# Design review: a nanobody against a putative viral HIRAN domain protein

The target, a putative HIRAN domain containing protein from a viral metagenome: MVEERKALYEFHVAGVQHHKLHTCIEEIKVGDILTLTSEPTNRFDPNAVRVEFESINQDSGIMLGYVPAAKGDYSTKVSAAMMTRRLRCEVLELNPEAKTWEQLKVGIFDEDEVPPGN

The starting binder, a 125-residue nanobody: DVQLVESGGGLVNPGGSLRLSCAASGRTFSELSMGWFRQAPGKEREFVVAINPKGRTADAVSLEGRFTISRDNAKNTVYLQINSLRPEDTAVYYCASYTGGFSGGYFEEEDIDYWGQGTLVTVSS

In silico complex, binder last:
């Protein structure tokens, strides 16, 4: 029996068309772990959180996009949770042929609350 | 639901100015990002300018700062000031909105939940 982990949040990464997902989308796999980086200097969203891919083929992380601030208020929720928890950002869906706002779906998990058997 | 009603469109001479208004009905105006798109005949709809709930603004670089947005939360209204009008500014202007802020600084058409009916601006030549 496989125990299902529950994400704290699930969403599509925002703004990928403005960043470099297209350069590495073939390299990314479902289940890959992405890096969350707070960007409190963001002029438009002080709760902004960058989503980055650590490519084996590059020296630094590749900027993919942002935790969305539109709709579900995820930038506020994720940035707040990052201050008190260790979070894991895992690729749930990758759809290179889809519209940009549907190409990369991620789940946010609390590393400290991993279910038994993981 | 939010309803958006534009007004202020019309015929203007080149070099003139025009102010468009977008009145929003509903209980959540202060939580909305509001913006303007335009569609010229035979062209794709394009982003013009937007303002988020905190009052930060973003505009299309190609418009050279001639378009300014402001909001009046007491009147549930956003305004678009268009200066130095050119014939290529002739278009239907649409008010657009969604709840929440700019994701990473972007006002994206795919996030829009509510559209106005549009108001026509014609710049004579």
């Amino acid at each position: 029996m496989v125990e299902e982990r529950k994400a704290l949040y699930e969403f599509h990464v925002a703004g990928v068309q403005h960043h470099k997902l297209h350069t590495c989308i073939e390299e990314i796999k479902v289940g890959d772990i992405l890096t969350l980086t707070s960007e409190p200097t963001n002029r438009f969203d002080p709760n902004a959180v960058r989503v980055e891919f650590e490519s084996i083929n590059q020296d630094s992380g590749i900027m993919l996009g942002y935790v969305p601030a539109a709709k579900g208020d995820y930038s506020t929720k994720v940035s707040a949770a990052m201050m008190t928890r260790r979070l894991r950002c895992e690729v749930l869906e990758l759809n290179p042929e889809a519209k940009t706002w549907e190409q990369l779906k991620v789940g946010i998990f609390d590393e400290d609350e991993v279910p038994p058997g993981n | 639901d939010v309803q958006l009603v534009e007004s202020g469109g019309g015929l203007v001479n080149p070099g003139g100015s025009l102010r468009l208004s977008c009145a929003a009905s509903g209980r959540t105006f202060s939580e909305l990002s509001m913006g303007w798109f335009r569609q010229a005949p035979g062209k794709e709809r394009e982003f013009v300018v937007a303002i988020n709930p905190k009052g930060r603004t973003a505009d299309a670089v190609s418009l050279e700062g001639r378009f300014t947005i402001s909001r009046d939360n007491a009147k549930n209204t956003v305004y678009l000031q268009i200066n130095s009008l050119r014939p290529e500014d002739t278009a239907v202007y649409y008010c657009a909105s969604y709840t929440g802020g700019f994701s990473g600084g972007y006002f994206e058409e795919e996030d829009i939940d509510y559209w106005g009916q549009g108001t026509l601006v014609t710049v004579s030549s």

The site is mostly loops. The binder's CDR2 meets target R43 and F44, while CDR3 supplies the rest of the interface. It packs against target F44, pairs backbone to backbone with the A69–K71 stretch, and reaches the G15–H19 segment, Y66 and W101. Binder D113 forms a salt bridge with target K71.

Numbering is sequential along each chain and follows no antibody scheme. Every structure and binding outcome here is computed rather than measured. Each round mutates the parent sequence, the best design so far.

## Round 1: G101L and S103F

Were the binder to take on G101L and S103F, the predicted result would be a large loss of binding. In the parent sequence, G101 shares a backbone hydrogen bond with target A69, while S103 rests on target P68 and bonds to the backbone of A69 and A70. The mutant cannot be placed reliably. Phenylalanine lacks serine's hydroxyl and may crowd the loop, but either mutation could be responsible.

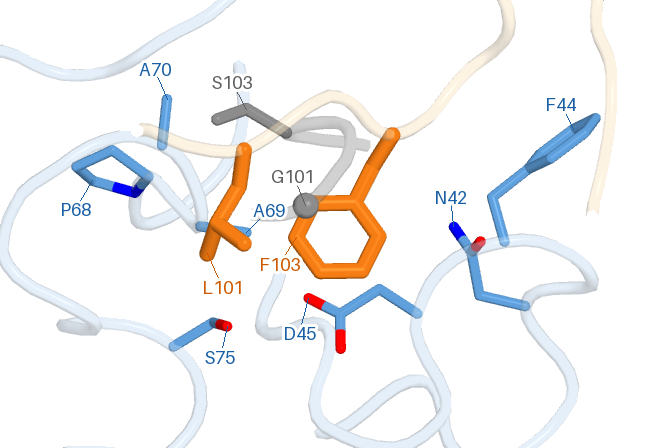
G101L and S103F laid onto the parent pose, with old side chains gray, new ones orange, and target residues, including P68, A69 and A70, blue. In every panel, a dashed line is a polar contact in that particular model; the discussion ignores those that don't recur across predictions.

## Round 2: G104S and Y106V

According to the structural model, G104S with Y106V greatly decreases binding to the target. Binder G104 only brushes target N42 and Y66, whereas Y106 lies against target G15, H18 and Y66 and hydrogen-bonds to H19. No dependable pose emerges. Valine probably cannot span the tyrosine's patch, and serine may disturb a turn that needs glycine.

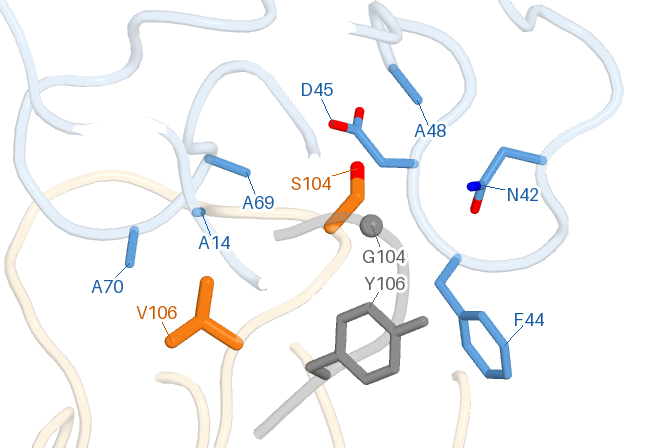
G104S and Y106V laid onto the parent pose, with target A14, N42, F44 and D45.

## Round 3: S103I and D111N

The computed outcome of S103I and D111N is a large loss of binding. Isoleucine cannot replace serine's side-chain hydrogen bonds to the target backbone. Asparagine removes a negative charge from a residue that touches target A70 and bonds through its backbone to K71. Both mutations plausibly loosen the hold on this loop, though the mutant's pose is too uncertain to confirm it.

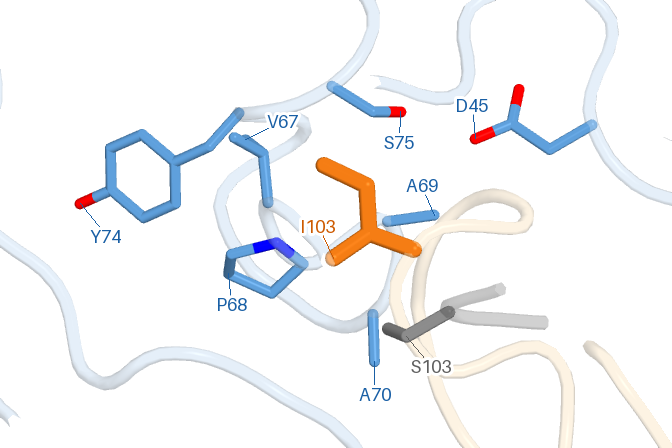
S103I laid onto the parent pose, beside target P68, A69 and A70.

## Round 4: E110I and D113Y

Here's my read on the prediction for E110I and D113Y: probably a loss in affinity. Binder E110 lies against target W101, and D113 pairs with target K71. Tyrosine cannot keep that salt bridge, which is a likely cost, but the mutant has no reliable placement and the isoleucine may also contribute.

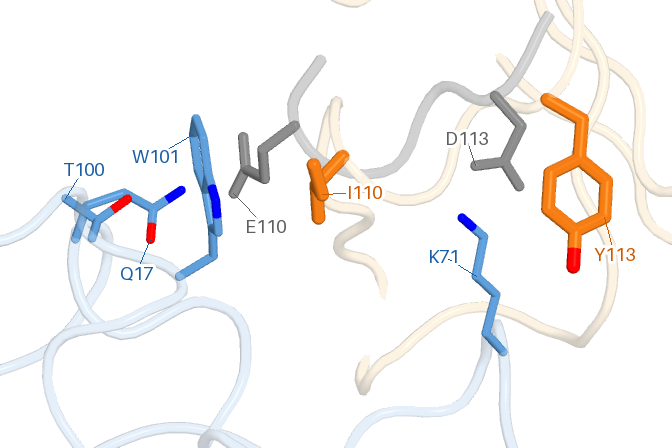
E110I and D113Y with target Q17, K71, T100 and W101.

## Round 5: E108L and E110M

With E108L and E110M, the binder would be expected to lose binding. Leucine cannot make the hydrogen bonds that E108 offers target Q17 and H18, and methionine changes the partner of target W101. The new contacts are uncertain. Two neighboring charges become hydrophobic at once, so neither mutation can be blamed alone.

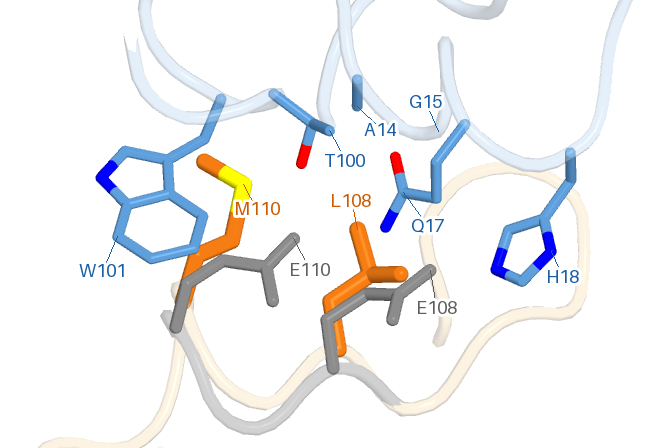
E108L and E110M near target G15, Q17, H18 and W101.

## Round 6: G101L and F102I

In the model, G101L with F102I sharply decreases binding. The parent sequence uses these adjacent residues to bond with the backbone of target A69 and to cover target F44. The mutant finds no convincing pose. Replacing a flexible glycine and a flat ring with branched side chains may distort this part of CDR3.

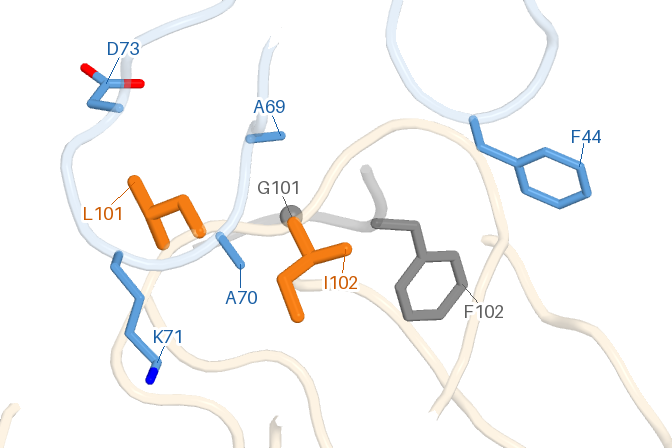
G101L and F102I laid onto the parent pose, with target F44, A69, A70 and K71.

## Round 7: G104F and E108I

The predicted outcome of G104F and E108I is a large loss of binding. A bulky ring replaces the glycine beside target N42 and Y66, and isoleucine removes the group that bonds to target Q17 and H18. Crowding at binder position 104 is plausible, but there is no trustworthy pose to show it.

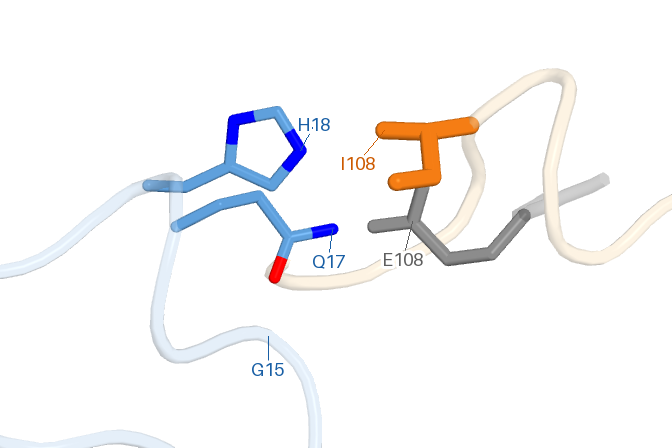
E108I beside target G15, Q17 and H18.

## Round 8: R56Y and E110Q

My read on the modelling of R56Y and E110Q: probably a gain in affinity. In CDR2, Y56 keeps the arginine's contact with target F44 but gives up its hydrogen bond to the R43 backbone. Binder Q110 still lies against target W101, and G104 gains a backbone hydrogen bond to target N42. An aromatic partner may suit F44, and the W101 contact apparently needs no charge. Both mutations enter the parent sequence.

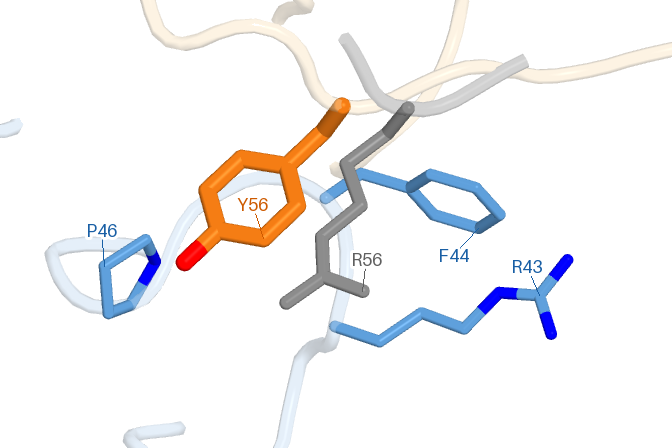
R56Y with target R43, F44 and P46.

## Round 9: A58T and G101R

Were the binder to take on A58T and G101R, the modelled result would be improved binding. Binder T58, like the alanine before it, only grazes target F44. Where glycine offered a backbone bond to target A69, R101 packs against target D45 and A69, forms salt bridges with D45 and D73, hydrogen-bonds to S75 and T76, and pairs its backbone with A70.

Elsewhere, packing grows around target R43, F44 and K71, while binder N52 and T99 lose hydrogen bonds. Charge pairing with the acidic target residues is the likeliest explanation, although the arginine is not tested alone. Both mutations are carried forward.

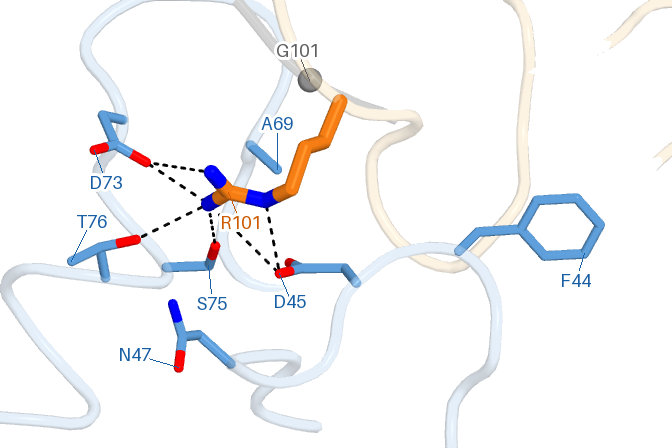
G101R among target D45, A69, D73, S75 and T76.

## Round 10: Y56D and G104T

According to the structural model, Y56D with G104T strongly decreases binding. Binder D56 keeps contact with target F44 but loses R43. T104 presses against target A14, G15 and Y66, where glycine made only glancing contact with N42 and Y66. Binder S103 shifts from target P68 toward N42 and D45, and R101 loses its backbone bond to target A70. The added packing may come at the price of displacing CDR3.

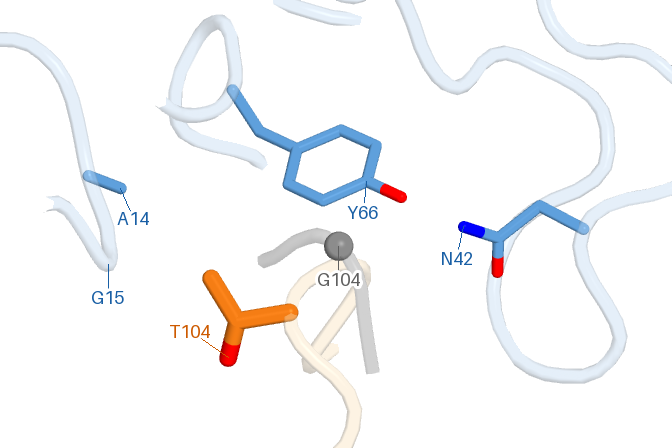
G104T with target A14, G15, N42 and Y66.

## Round 11: F102M and E108L

The computed outcome of F102M and E108L is a gain in binding. Methionine takes over the contact with target F44, and L108 trades hydrogen bonds to target Q17 and H18 for packing against G15. Binder R101 and S103 both lose bonds to the target A70 backbone, so the contacts do not readily explain the gain. Both mutations join the parent sequence.

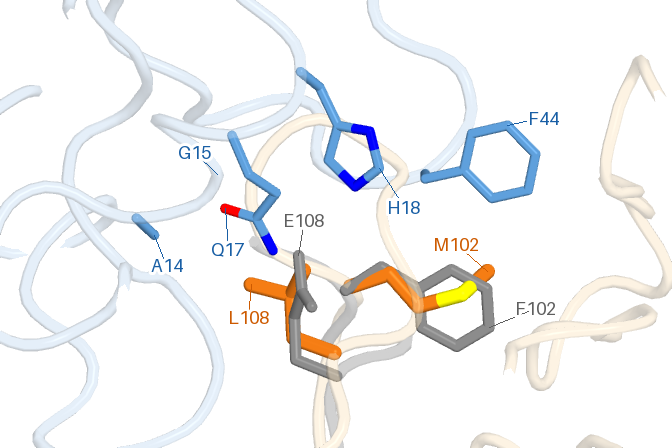
F102M and E108L with target G15, Q17, H18 and F44.

## Round 12: Y98Q

Here's my read on Y98Q: probably a gain in predicted affinity. The tyrosine rests against target A70, which glutamine scarcely reaches. Binder S103 recovers its hydrogen bond to the A70 backbone, while D111 loses its backbone bond to target K71. The smaller side chain may let CDR3 settle more comfortably on this loop. Y98Q is kept.

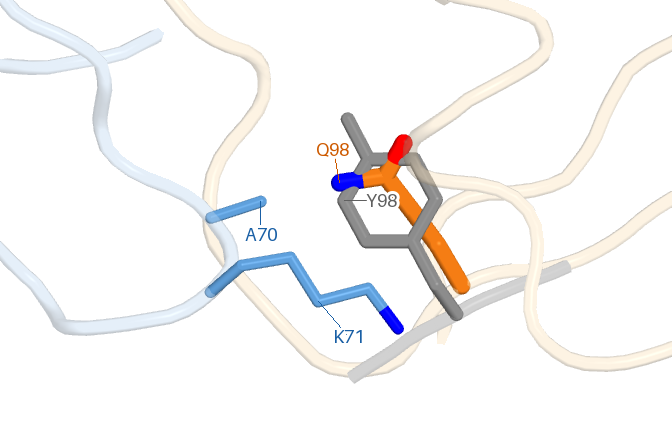
Y98Q beside target A70 and K71.

## Round 13: G104Y

Were the binder to take on G104Y, the expected result would be a large loss of binding. The backbone of G104 hydrogen-bonds to target N42, and the tyrosine mutant has no reliable pose. This single mutation isolates the position: it probably lacks room for a side chain or needs a backbone shape that favors glycine.

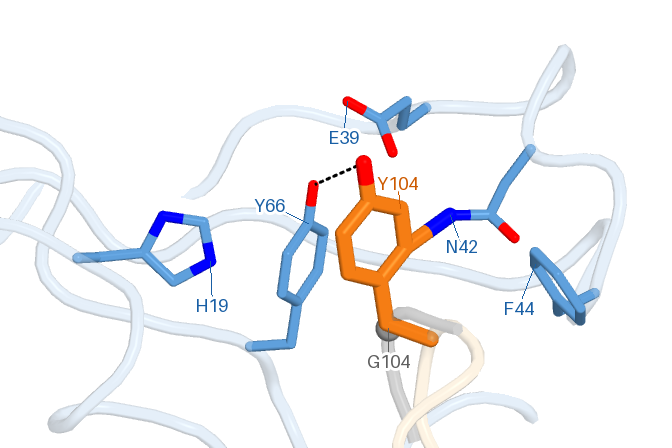
G104Y with target H19, E39, N42, F44 and Y66.

## Round 14: G105P and Q110M

The model has G105P with Q110M greatly decreasing binding. Binder P105 packs against target F44 and Y66, where glycine hardly engaged the target, and M110 retains the contact with target W101. However, the hydrogen bonds from binder S103 to target A70 and from G104 to target N42 disappear. Proline's rigidity may pull its neighbors out of position, though methionine could share the blame.

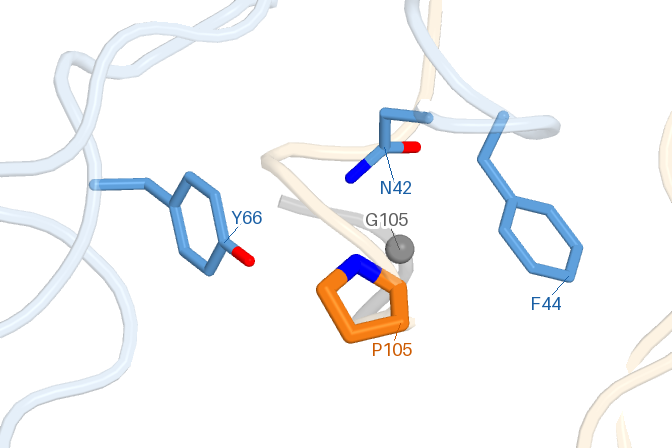
G105P beside target N42, F44 and Y66.

## Round 15: T58L and G104N

The predicted outcome of T58L and G104N is a large loss of binding. In the current parent sequence, T58 sits against target F44 and G104 bonds to target N42. The mutant cannot be placed with confidence. The leucine's effect is unresolved, but the loss matches every earlier replacement of G104.

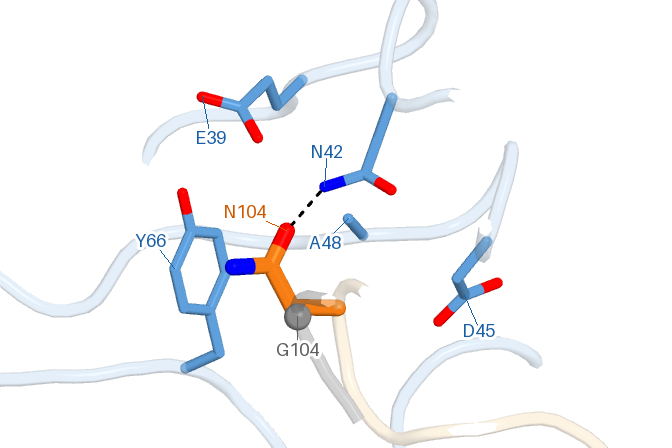
G104N with target E39, N42, D45, A48 and Y66.

## Round 16: L108E

My read on the prediction for L108E: probably no real difference in affinity. Binder L108 now only skims target A14, G15, Q17 and H18, and restoring glutamate recovers a hydrogen bond to Q17. That bond may merely repay the cost of shedding water. The result hints that F102M mattered more in round 11, although the background has since changed. The parent sequence keeps L108.

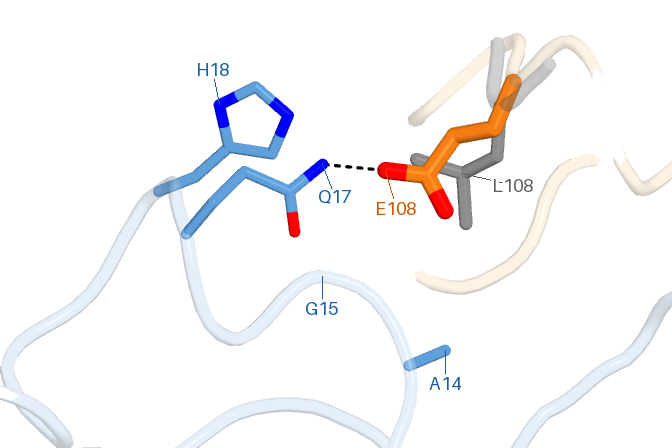
L108E near target A14, G15, Q17 and H18.

## Round 17: T58A and R101G

With T58A and R101G, the binder would suffer a large predicted loss of binding. Binder A58 still contacts target F44. Glycine, however, gives up the arginine's packing against target D45 and P46, its salt bridge with D45 and its hydrogen bond to T76. Binder N52 and S103 also lose bonds to the target backbone. This reversal of round 9 again suggests the arginine matters, without separating it from T58.

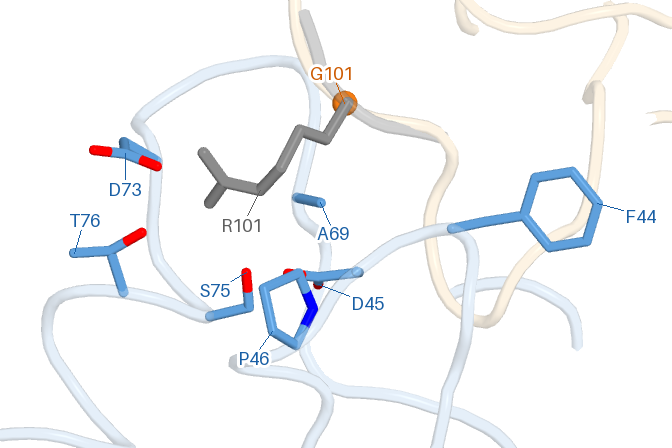
R101G with target D45, P46, A69 and T76.

## Round 18: Y106F and L108F

According to the structural model, Y106F with L108F sharply decreases binding. Binder F106 keeps the ring contacts with target H18, H19 and Y66 but loses the hydrogen bond to H19. F108 adds packing against target A14, G15 and H18. The missing hydroxyl is a plausible cause, though the larger residue at 108 may also fit poorly. Neither mutation is kept.

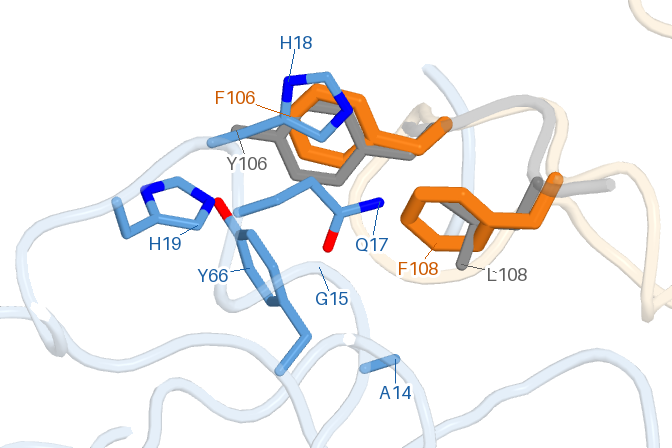
Y106F and L108F with target A14, G15, H18, H19 and Y66.

## The best design and what the target wants

The best design comes from round 12. It carries R56Y, A58T, Y98Q, G101R, F102M, E108L and E110Q, has a confidently modelled interface, and is predicted to bind far better than the starting nanobody.

Its sequence: DVQLVESGGGLVNPGGSLRLSCAASGRTFSELSMGWFRQAPGKEREFVVAINPKGYTTDAVSLEGRFTISRDNAKNTVYLQINSLRPEDTAVYYCASQTGRMSGGYFLEQDIDYWGQGTLVTVSS

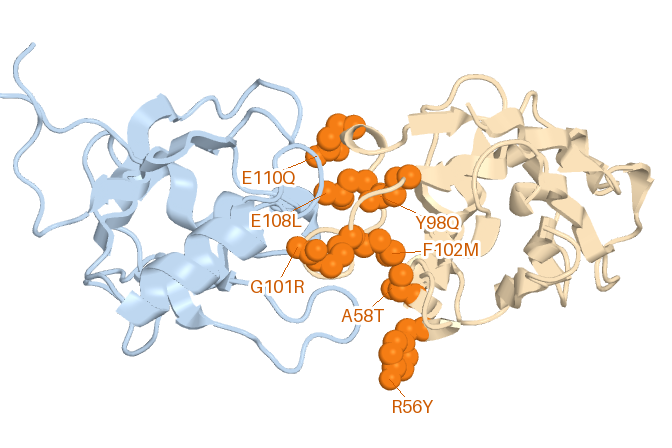
The final complex, with the target pale blue, the binder pale orange, and side chains that differ from the start as orange spheres.

The predictions favor surrounding target F44 with uncharged side chains, here binder N52, Y56, T58 and M102. Beside that cluster, they favor a long, positive side chain at binder position 101, where arginine reaches target D45 and T76.

In the middle of CDR3, they favor small residues and preserved hydrogen bonds: S103 to the backbone of target A69 and A70, and G104 to target N42, with a flexible G105 alongside. Tyrosine at 106 supplies both a ring for target H18 and Y66 and a hydroxyl for H19. Further along, the favored binder places Q110 on target W101, D111 on target A70 and an acidic D113 opposite target K71. Glutamine is preferred to tyrosine at 98, while 108 accepts leucine or glutamate about equally.

Above all, the predictions argue against replacing G104, since every variant that does so fares far worse. Bulky hydrophobic residues at 103, leucine at 101, proline at 105, loss of tyrosine at 106 and hydrophobic residues at 110 also look unfavorable, though that evidence comes only from paired mutations. Extra packing is a poor guide to predicted binding here when the existing hydrogen bonds of CDR3 are lost along the way.